Student: A serine in one of the target's helices forms a backbone-to-backbone hydrogen bond with this nanobody. The target is an actinomycete protein with a muconolactone isomerase domain.

Target: MADFLVTIDTTGVIALPVDTRVDVIDRERAAGLALIEAGTLKRIWRLPGEKGNVGIWSARDADELHDVLQSLPIFPYARFEVRALATHPLISGDYNFARA

Starting nanobody: QVQLVESGGGLVQTGGSLRLSCAASGRTSSIKIVGWFRQAPGKEREFVSSISTSLNVKFYANSVKGRFTISRDNAKNTVYLQMNSLKAEDTAVYYCAAARKLKLGGYEPKEYDYWGQGTQVTVSS

Backbone model:
């Protein structure tokens, strides 16, 4: 499993007609809660002053992550930025690597 | 082509339990999500529960949350619906459905490509 930093710009969702916007947001909320419960979406935050969020997502690889993101109700209307994250030695405990 | 076969339906008393099975065969590697729907006489087919095949992402209709549990066994290509604390309102034909496209937050029958024949669940008082 790998971690990804995903930033989502939801400006396009807010611009939707009211009926479509309500439906998309309701479905997105359900999807987000299910992803949190499954452990796929580890953490999520608002970005002060911006329309959107940033989160830590867990997937096997970039292909699985893309499949999940493109399945989201907001995907046709939102913009996504993805940054792959690697394990840091301070977390893995591999900070003795240089002495070997 | 994917074939879905439901089993485990039957007659049970209020408060009882049943476990439904949905066995998938054919090109099952193309399936991204498996769901359960139900249809009572004179009513439209309604969403019950679904599970993604690779991420264990699960959805439940509000009417069944806390009582029903969806799970899968990838080795057997089988999805289960454990139904506990059954009520008369749960009486329906239960259908297994599968989709090749993952649609998180999607609850509509039209989002599913393959359907089973259905299994009857009858809850008596």
């Amino acid at each position: 499993m790998a971690d990804f930093l995903v930033t989502i710009d939801t400006t396009g969702v807010i611009a939707l007609p009211v009926d479509t916007r309500v439906d998309v947001i309701d479905r997105e909320r359900a999807a987000g809660l299910a992803l949190i419960e499954a452990g796929t979406l580890k953490r999520i935050w608002r970005l002060p002053g911006e329309k959107g969020n940033v989160g830590i997502w867990s997937a096997r690889d970039a292909d699985e992550l893309h499949d999940v993101l493109q399945s989201l109700p907001i995907f046709p209307y939102a913009r996504f930025e993805v940054r792959a994250l690697a394990t840091h030695p301070l977390i893995s405990g591999d900070y003795n690597f240089a002495r070997a | 082509q994917v074939q879905l076969v439901e089993s485990g339906g039957g007659l049970v008393q209020t408060g009882g339990s049943l476990r439904l099975s949905c066995a998938a065969s054919g090109r099952t590697s193309s399936i991204k999500i498996v769901g359960w729907f139900r249809q009572a006489p004179g009513k439209e087919r309604e969403f019950v529960s679904s599970i993604s095949t690779s991420l264990n992402v699960k959805f439940y209709a509000n009417s069944v949350k806390g009582r029903f549990t969806i799970s899968r066994d990838n080795a057997k290509n089988t999805v289960y619906l454990q139904m506990n604390s059954l009520k008369a309102e749960d009486t329906a034909v239960y259908y297994c459905a599968a989709a090749r496209k993952l649609k998180l937050g999607g609850y509509e029958p039209k989002e599913y490509d393959y359907w089973g024949q259905g299994t009857q669940v009858t809850v008596s008082s």

What surrounds that serine?

Tutor: A mostly helical surface. The serine, S71, pairs with the binder's L104 in CDR3. The binder's CDR2 lies over target residues A31, A34, A38, E64 and V68, and its K32 in CDR1 forms a salt bridge with target D67. Numbering runs sequentially along each chain, with no antibody scheme. All structures and binding changes here are computed, not measured in a lab.

Student: Binder F59 rests on target A31 and A34, and binder L102 on S71. Does F59L+L102M show enhanced affinity over the starting design?

Tutor: Yes, predicted affinity is enhanced, and this becomes the parent, the design to beat. L59 shifts to A30, M102 reaches V68 as well as S71, and binder V57 and Y107 pick up L35 and R27. The fit may be snugger, but neither mutation can be credited alone.

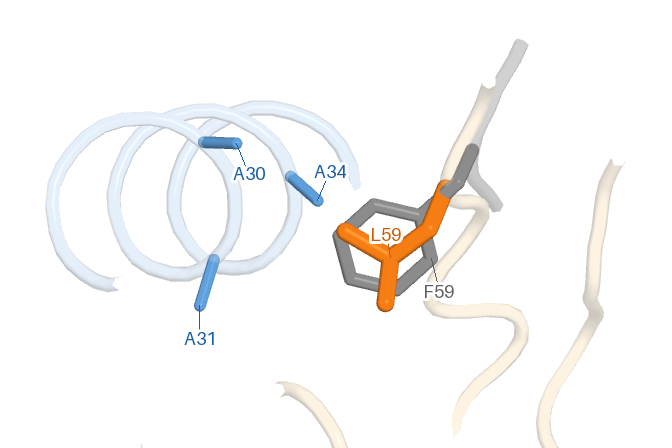
F59L beside target A30, A31 and A34, with the old side chain gray, the new one orange and target residues blue. These views use one predicted model apiece and draw its polar contacts as dashes; a bond that most other predictions lack is treated as absent in the text.

Student: The binder's L55 leans on E64, L59 on A30 and Y107 on R27. Should I expect L55F+L59N+Y107F to boost binding?

Tutor: No, expect a steep decline. The variant cannot be placed reliably on the target. Extra bulk at 55 or a polar amide facing alanine could be responsible.

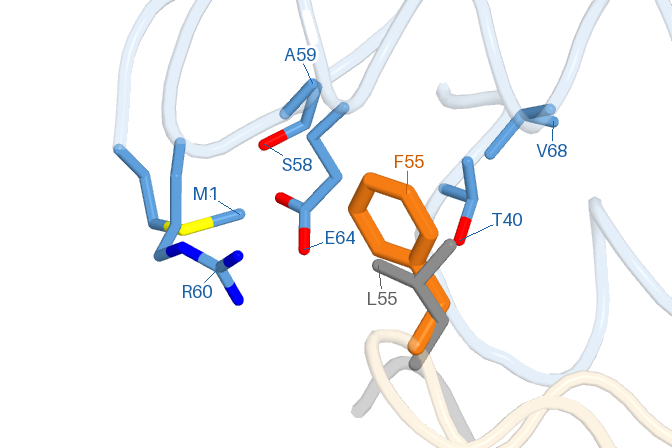
L55F near target T40, E64 and V68.

Student: Imagine the parent with L55R+G105A. Binder L55 contacts E64, and the G105 backbone hydrogen-bonds to target R27. How would affinity compare?

Tutor: Much lower predicted affinity, with no dependable binding arrangement. Arginine might seem a natural partner for E64, but it may sit poorly in the leucine's space. This pair cannot tell us which mutation is at fault.

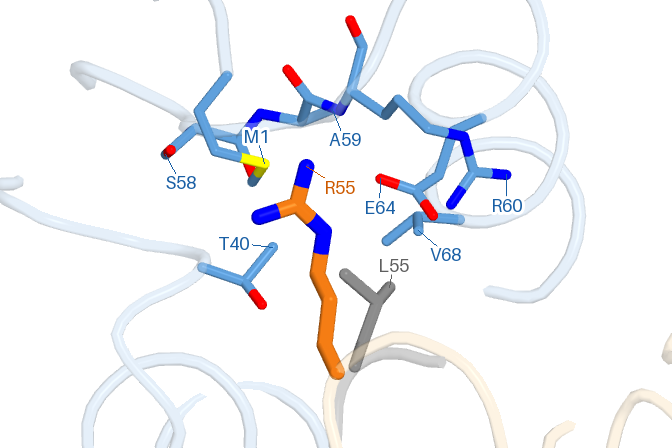
L55R near target T40, E64 and V68, with the variant laid onto the parent's pose.

Student: Binder I33 has no steady target contact, while L55 meets E64 and L59 meets A30. Does I33V+L55V+L59F show enhanced affinity?

Tutor: No, it is predicted to be diminished. V33 makes no steady contact either, V55 touches E64 and V68, and F59 covers A30, A31 and A34. Binder L104 gains L72, but the G105 hydrogen bond disappears. The contacts don't clearly explain the drop.

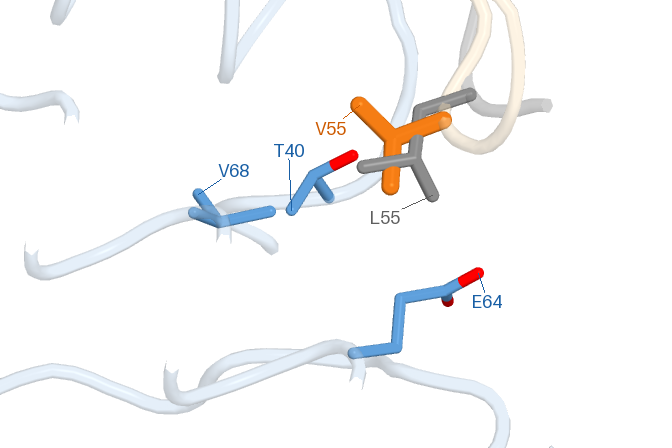
L55V beside target T40, E64 and V68.

Student: Binder S54 only grazes R60 and E64, L59 sits on A30, and M102 on V68 and S71. Should I expect S54R+L59F+M102L to boost binding?

Tutor: Yes, a boost is likely, and this is the new parent. R54 forms a salt bridge with E64 and lies against R60 despite their like charges. F59 returns to A31 and A34, L102 touches V68 and S71, and the G105 hydrogen bond is lost. Two of the mutations restore starting residues, so S54R alone separates this from the start. Its longer reach and positive charge probably supply the gain.

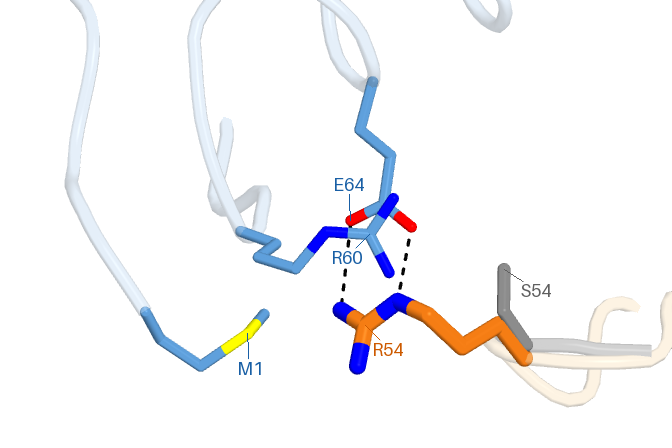
S54R beside target M1, R60 and E64.

Student: Imagine L55H+L104T+Y107W. Binder L55 touches E64, L104 holds L35 and S71, and Y107 skims A30. How would affinity compare?

Tutor: Far lower than the parent's, by prediction, and the docking is uncertain. Threonine may be too short and polar to cover the hydrophobic L35, though either new ring could also interfere.

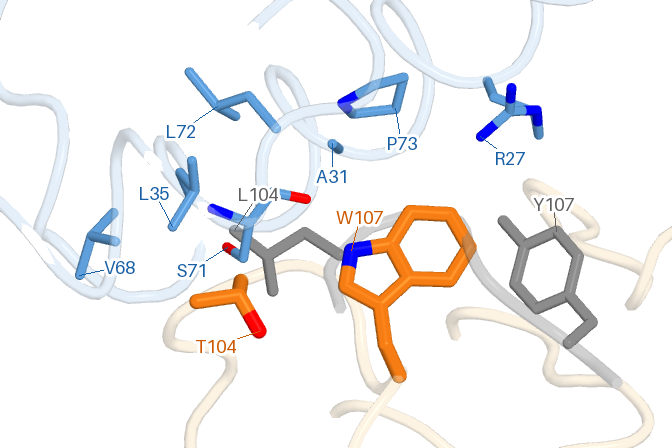
L104T and Y107W near target R27, L35 and S71.

Student: Binder R54 lies by R60 and bridges to E64, which L55 also touches. Does R54K+L55F show enhanced affinity?

Tutor: No, modelled affinity is greatly diminished. K54 keeps the salt bridge and F55 touches E64 and V68. However, the K32 bridge to D67 vanishes, along with the contacts of V57 with L35 and L102 with V68. The larger ring may nudge the binder out of position.

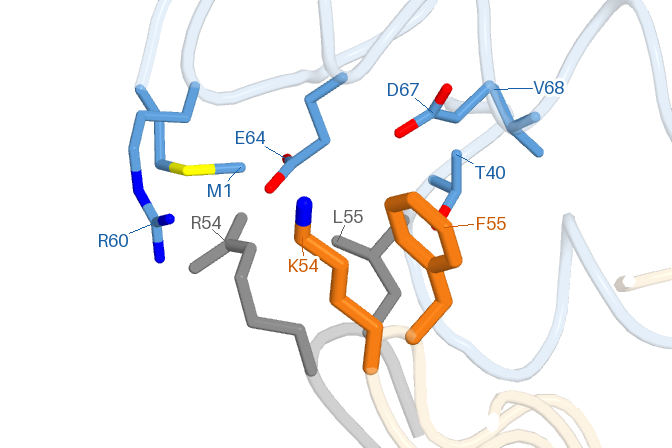
R54K and L55F near target R60, E64, D67 and V68.

Student: Binder K32 pairs with D67, L55 meets E64, and L102 meets V68 and S71. Should I expect K32D+L55Y+L102D to boost binding?

Tutor: No, expect a sharp decline, with no trustworthy model of the complex. D32 would face another negative charge, and D102 would put a carboxylate against a valine. Either could hurt, as could the tyrosine.

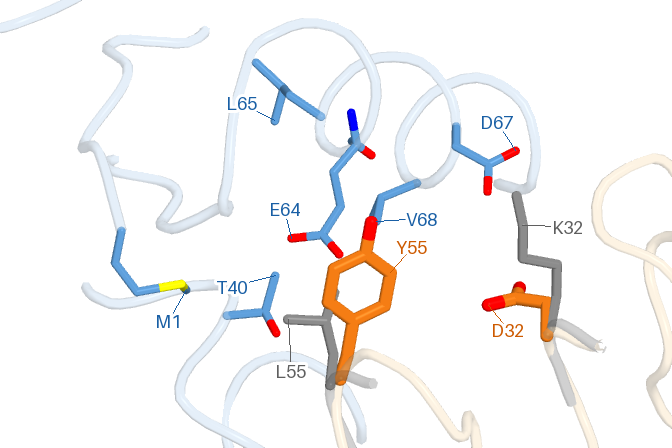
K32D and L55Y near target E64, D67 and V68, with the variant laid onto the parent's pose.

Student: Imagine R54K+F59P+G105S. Binder R54 bridges to E64, F59 covers A31 and A34, and G105 brushes R27 and A31. How would affinity compare?

Tutor: Much lower predicted affinity, and no settled placement. Proline removes the aromatic surface and could distort the backbone, but its effect can't be separated from the others.

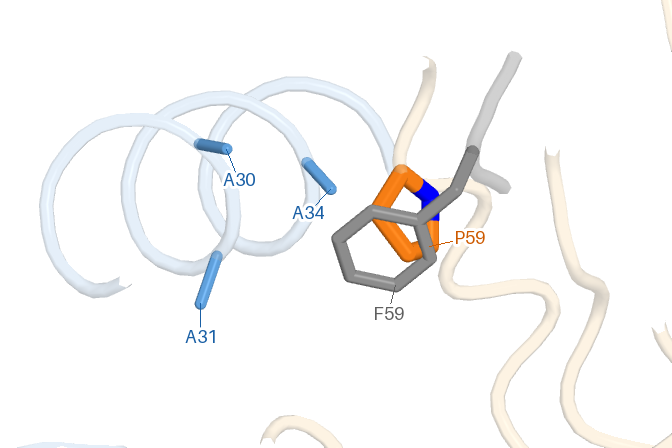
F59P near target A30, A31 and A34.

Student: Binder R54 and L55 both engage E64, while A99 makes no lasting target contact. Does R54S+L55V+A99G show enhanced affinity?

Tutor: No, it is predicted to be strongly diminished. S54 hardly reaches E64, V55 touches E64 and V68, G99 still has no steady contact, and L102 loses V68. Giving up the salt bridge plausibly contributes.

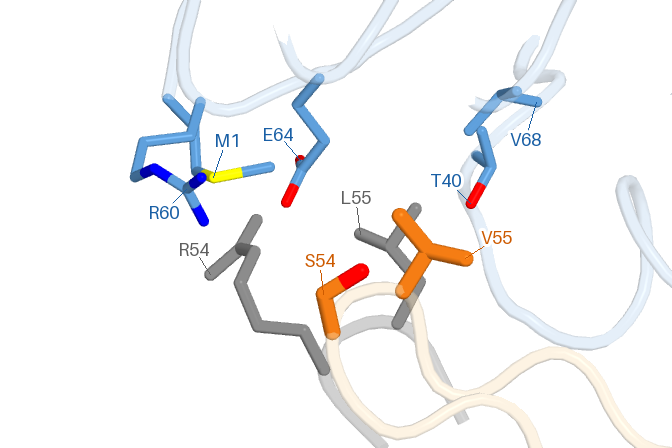
R54S and L55V near target R60, E64 and V68.

Student: Binder R54 spans R60 and E64, and F59 lies over A31 and A34. Should I expect R54W+F59I to boost binding?

Tutor: No, expect a large decline. W54 rests on E64 but cannot pair with its charge, and I59 scarcely reaches the alanines. Both losses may matter.

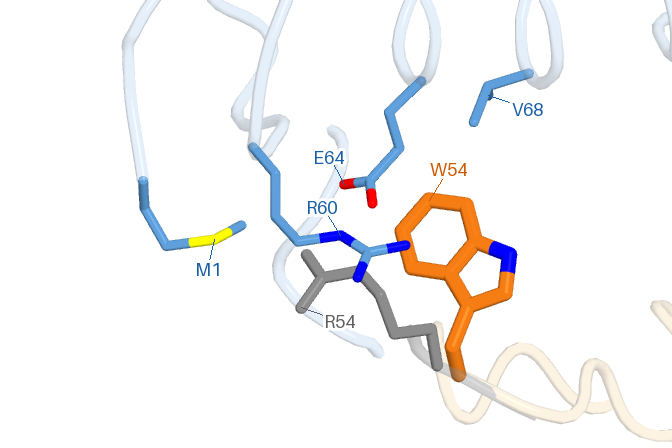
R54W near target R60, E64 and V68.

Student: Imagine a version differing only by L55K, where the binder's leucine contacts E64. How would affinity compare?

Tutor: Far lower predicted affinity, without a credible binding arrangement. This time one mutation is responsible. The spot is bordered by target T40 and V68, so it probably suits a nonpolar side chain. A nearby glutamate does not guarantee a useful salt bridge.

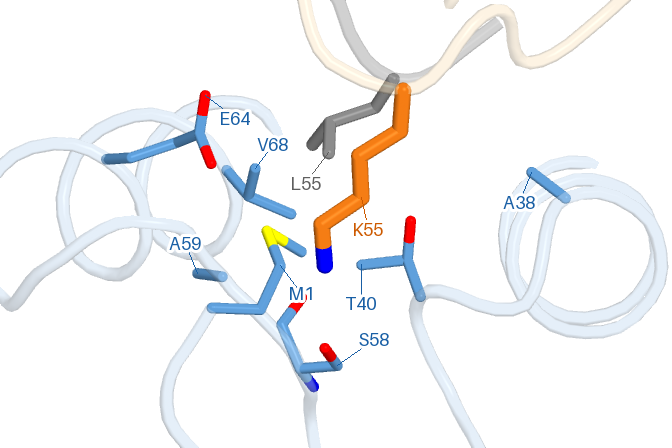
L55K near target T40, E64 and V68, with the variant laid onto the parent's pose.

Student: Binder G105 makes only glancing contact with R27 and A31. Does G105A show enhanced affinity?

Tutor: Yes, computed affinity is enhanced, and this becomes the parent. A105 nestles against R27. Its methyl group may fill a small gap or steady the loop. That suggests L55R was the problem in the earlier pair, although the parent then was different.

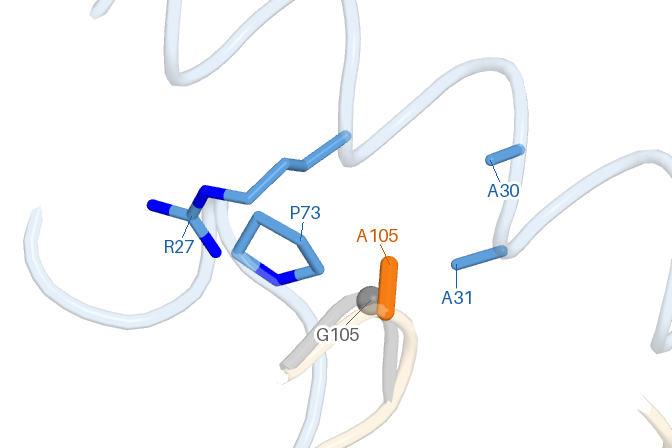
G105A near target R27, A30, A31 and P73.

Student: Binder R54 rests on R60 and bridges to E64, with L55 also on E64. Should I expect R54T+L55F to boost binding?

Tutor: No, expect a major decline. T54 touches E64 without a salt bridge, F55 spreads across T40, E64 and V68, and L104 gains A31. The added contact apparently cannot offset the lost charge pair, or the ring itself fits badly.

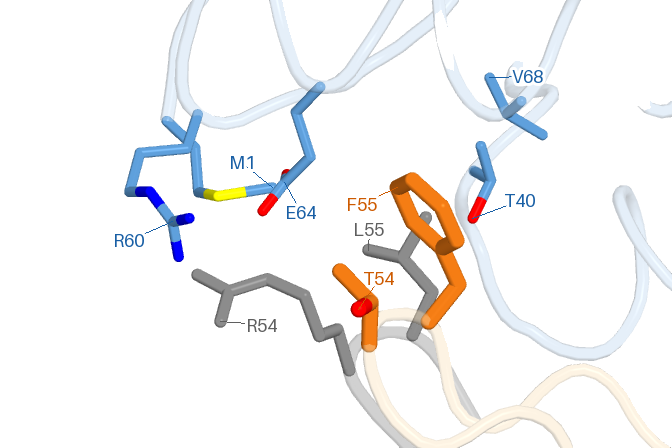
R54T and L55F near target T40, R60, E64 and V68.

Student: Imagine R54S+Y107R. Binder R54 pairs with E64, and Y107 lightly touches R27 and A30. How would affinity compare?

Tutor: Much lower than the parent's, as modelled. R107 finds a salt bridge with target D26, while S54 only skims E64. The new bridge seems a poor substitute for the old one, though Y107R may carry its own cost.

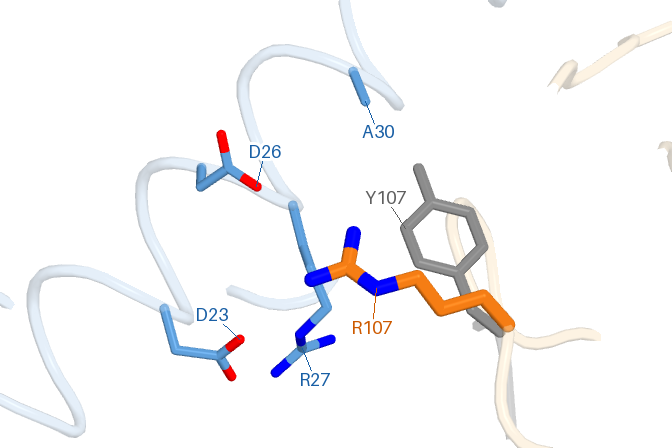
Y107R near target D23, D26, R27 and A30.

Student: Binder L55 meets E64, and L104 lies on L35 and S71, hydrogen-bonding to the serine's backbone. Does L55V+L104D show enhanced affinity?

Tutor: No, predicted affinity is severely diminished, and the binder's position is unresolved. Burying aspartate beside L35 is probably costly, and V55 may add to the loss.

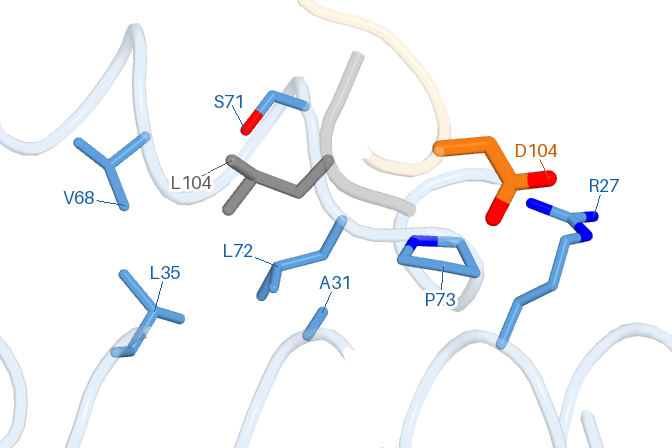
L104D near target L35, S71 and L72, with the variant laid onto the parent's pose.

Student: Which design comes out best overall?

Tutor: The starting nanobody with S54R+G105A. It is predicted to bind far better than the start, with a confidently modelled interface.

Final sequence: QVQLVESGGGLVQTGGSLRLSCAASGRTSSIKIVGWFRQAPGKEREFVSSISTRLNVKFYANSVKGRFTISRDNAKNTVYLQMNSLKAEDTAVYYCAAARKLKLAGYEPKEYDYWGQGTQVTVSS

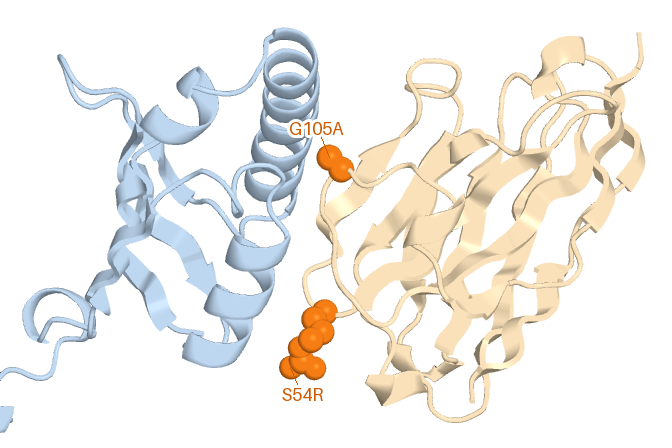
The final complex, with the target pale blue, the binder pale orange and the side chains that differ from the start as orange spheres.

Student: So what does this target want from a binder?

Tutor: The predictions favor positive charges facing its acidic residues: R54 for E64 and K32 for D67. Between and beside these, they favor hydrophobic side chains: L55 against E64, V57 on A34 and L35, F59 over A31 and A34, and L102 on S71. L104 covers L35 and keeps the backbone bond to S71, while a small alanine at 105 fits against R27. Positions 59 and 102 have some latitude, since leucine and methionine worked there together.

The clearest thing to avoid is lysine at 55, and every other replacement of that leucine also came in a variant predicted to bind worse. The predictions likewise disfavor giving up R54, acids at 32 or 102, and polar residues at 104, though those were tested only alongside other mutations.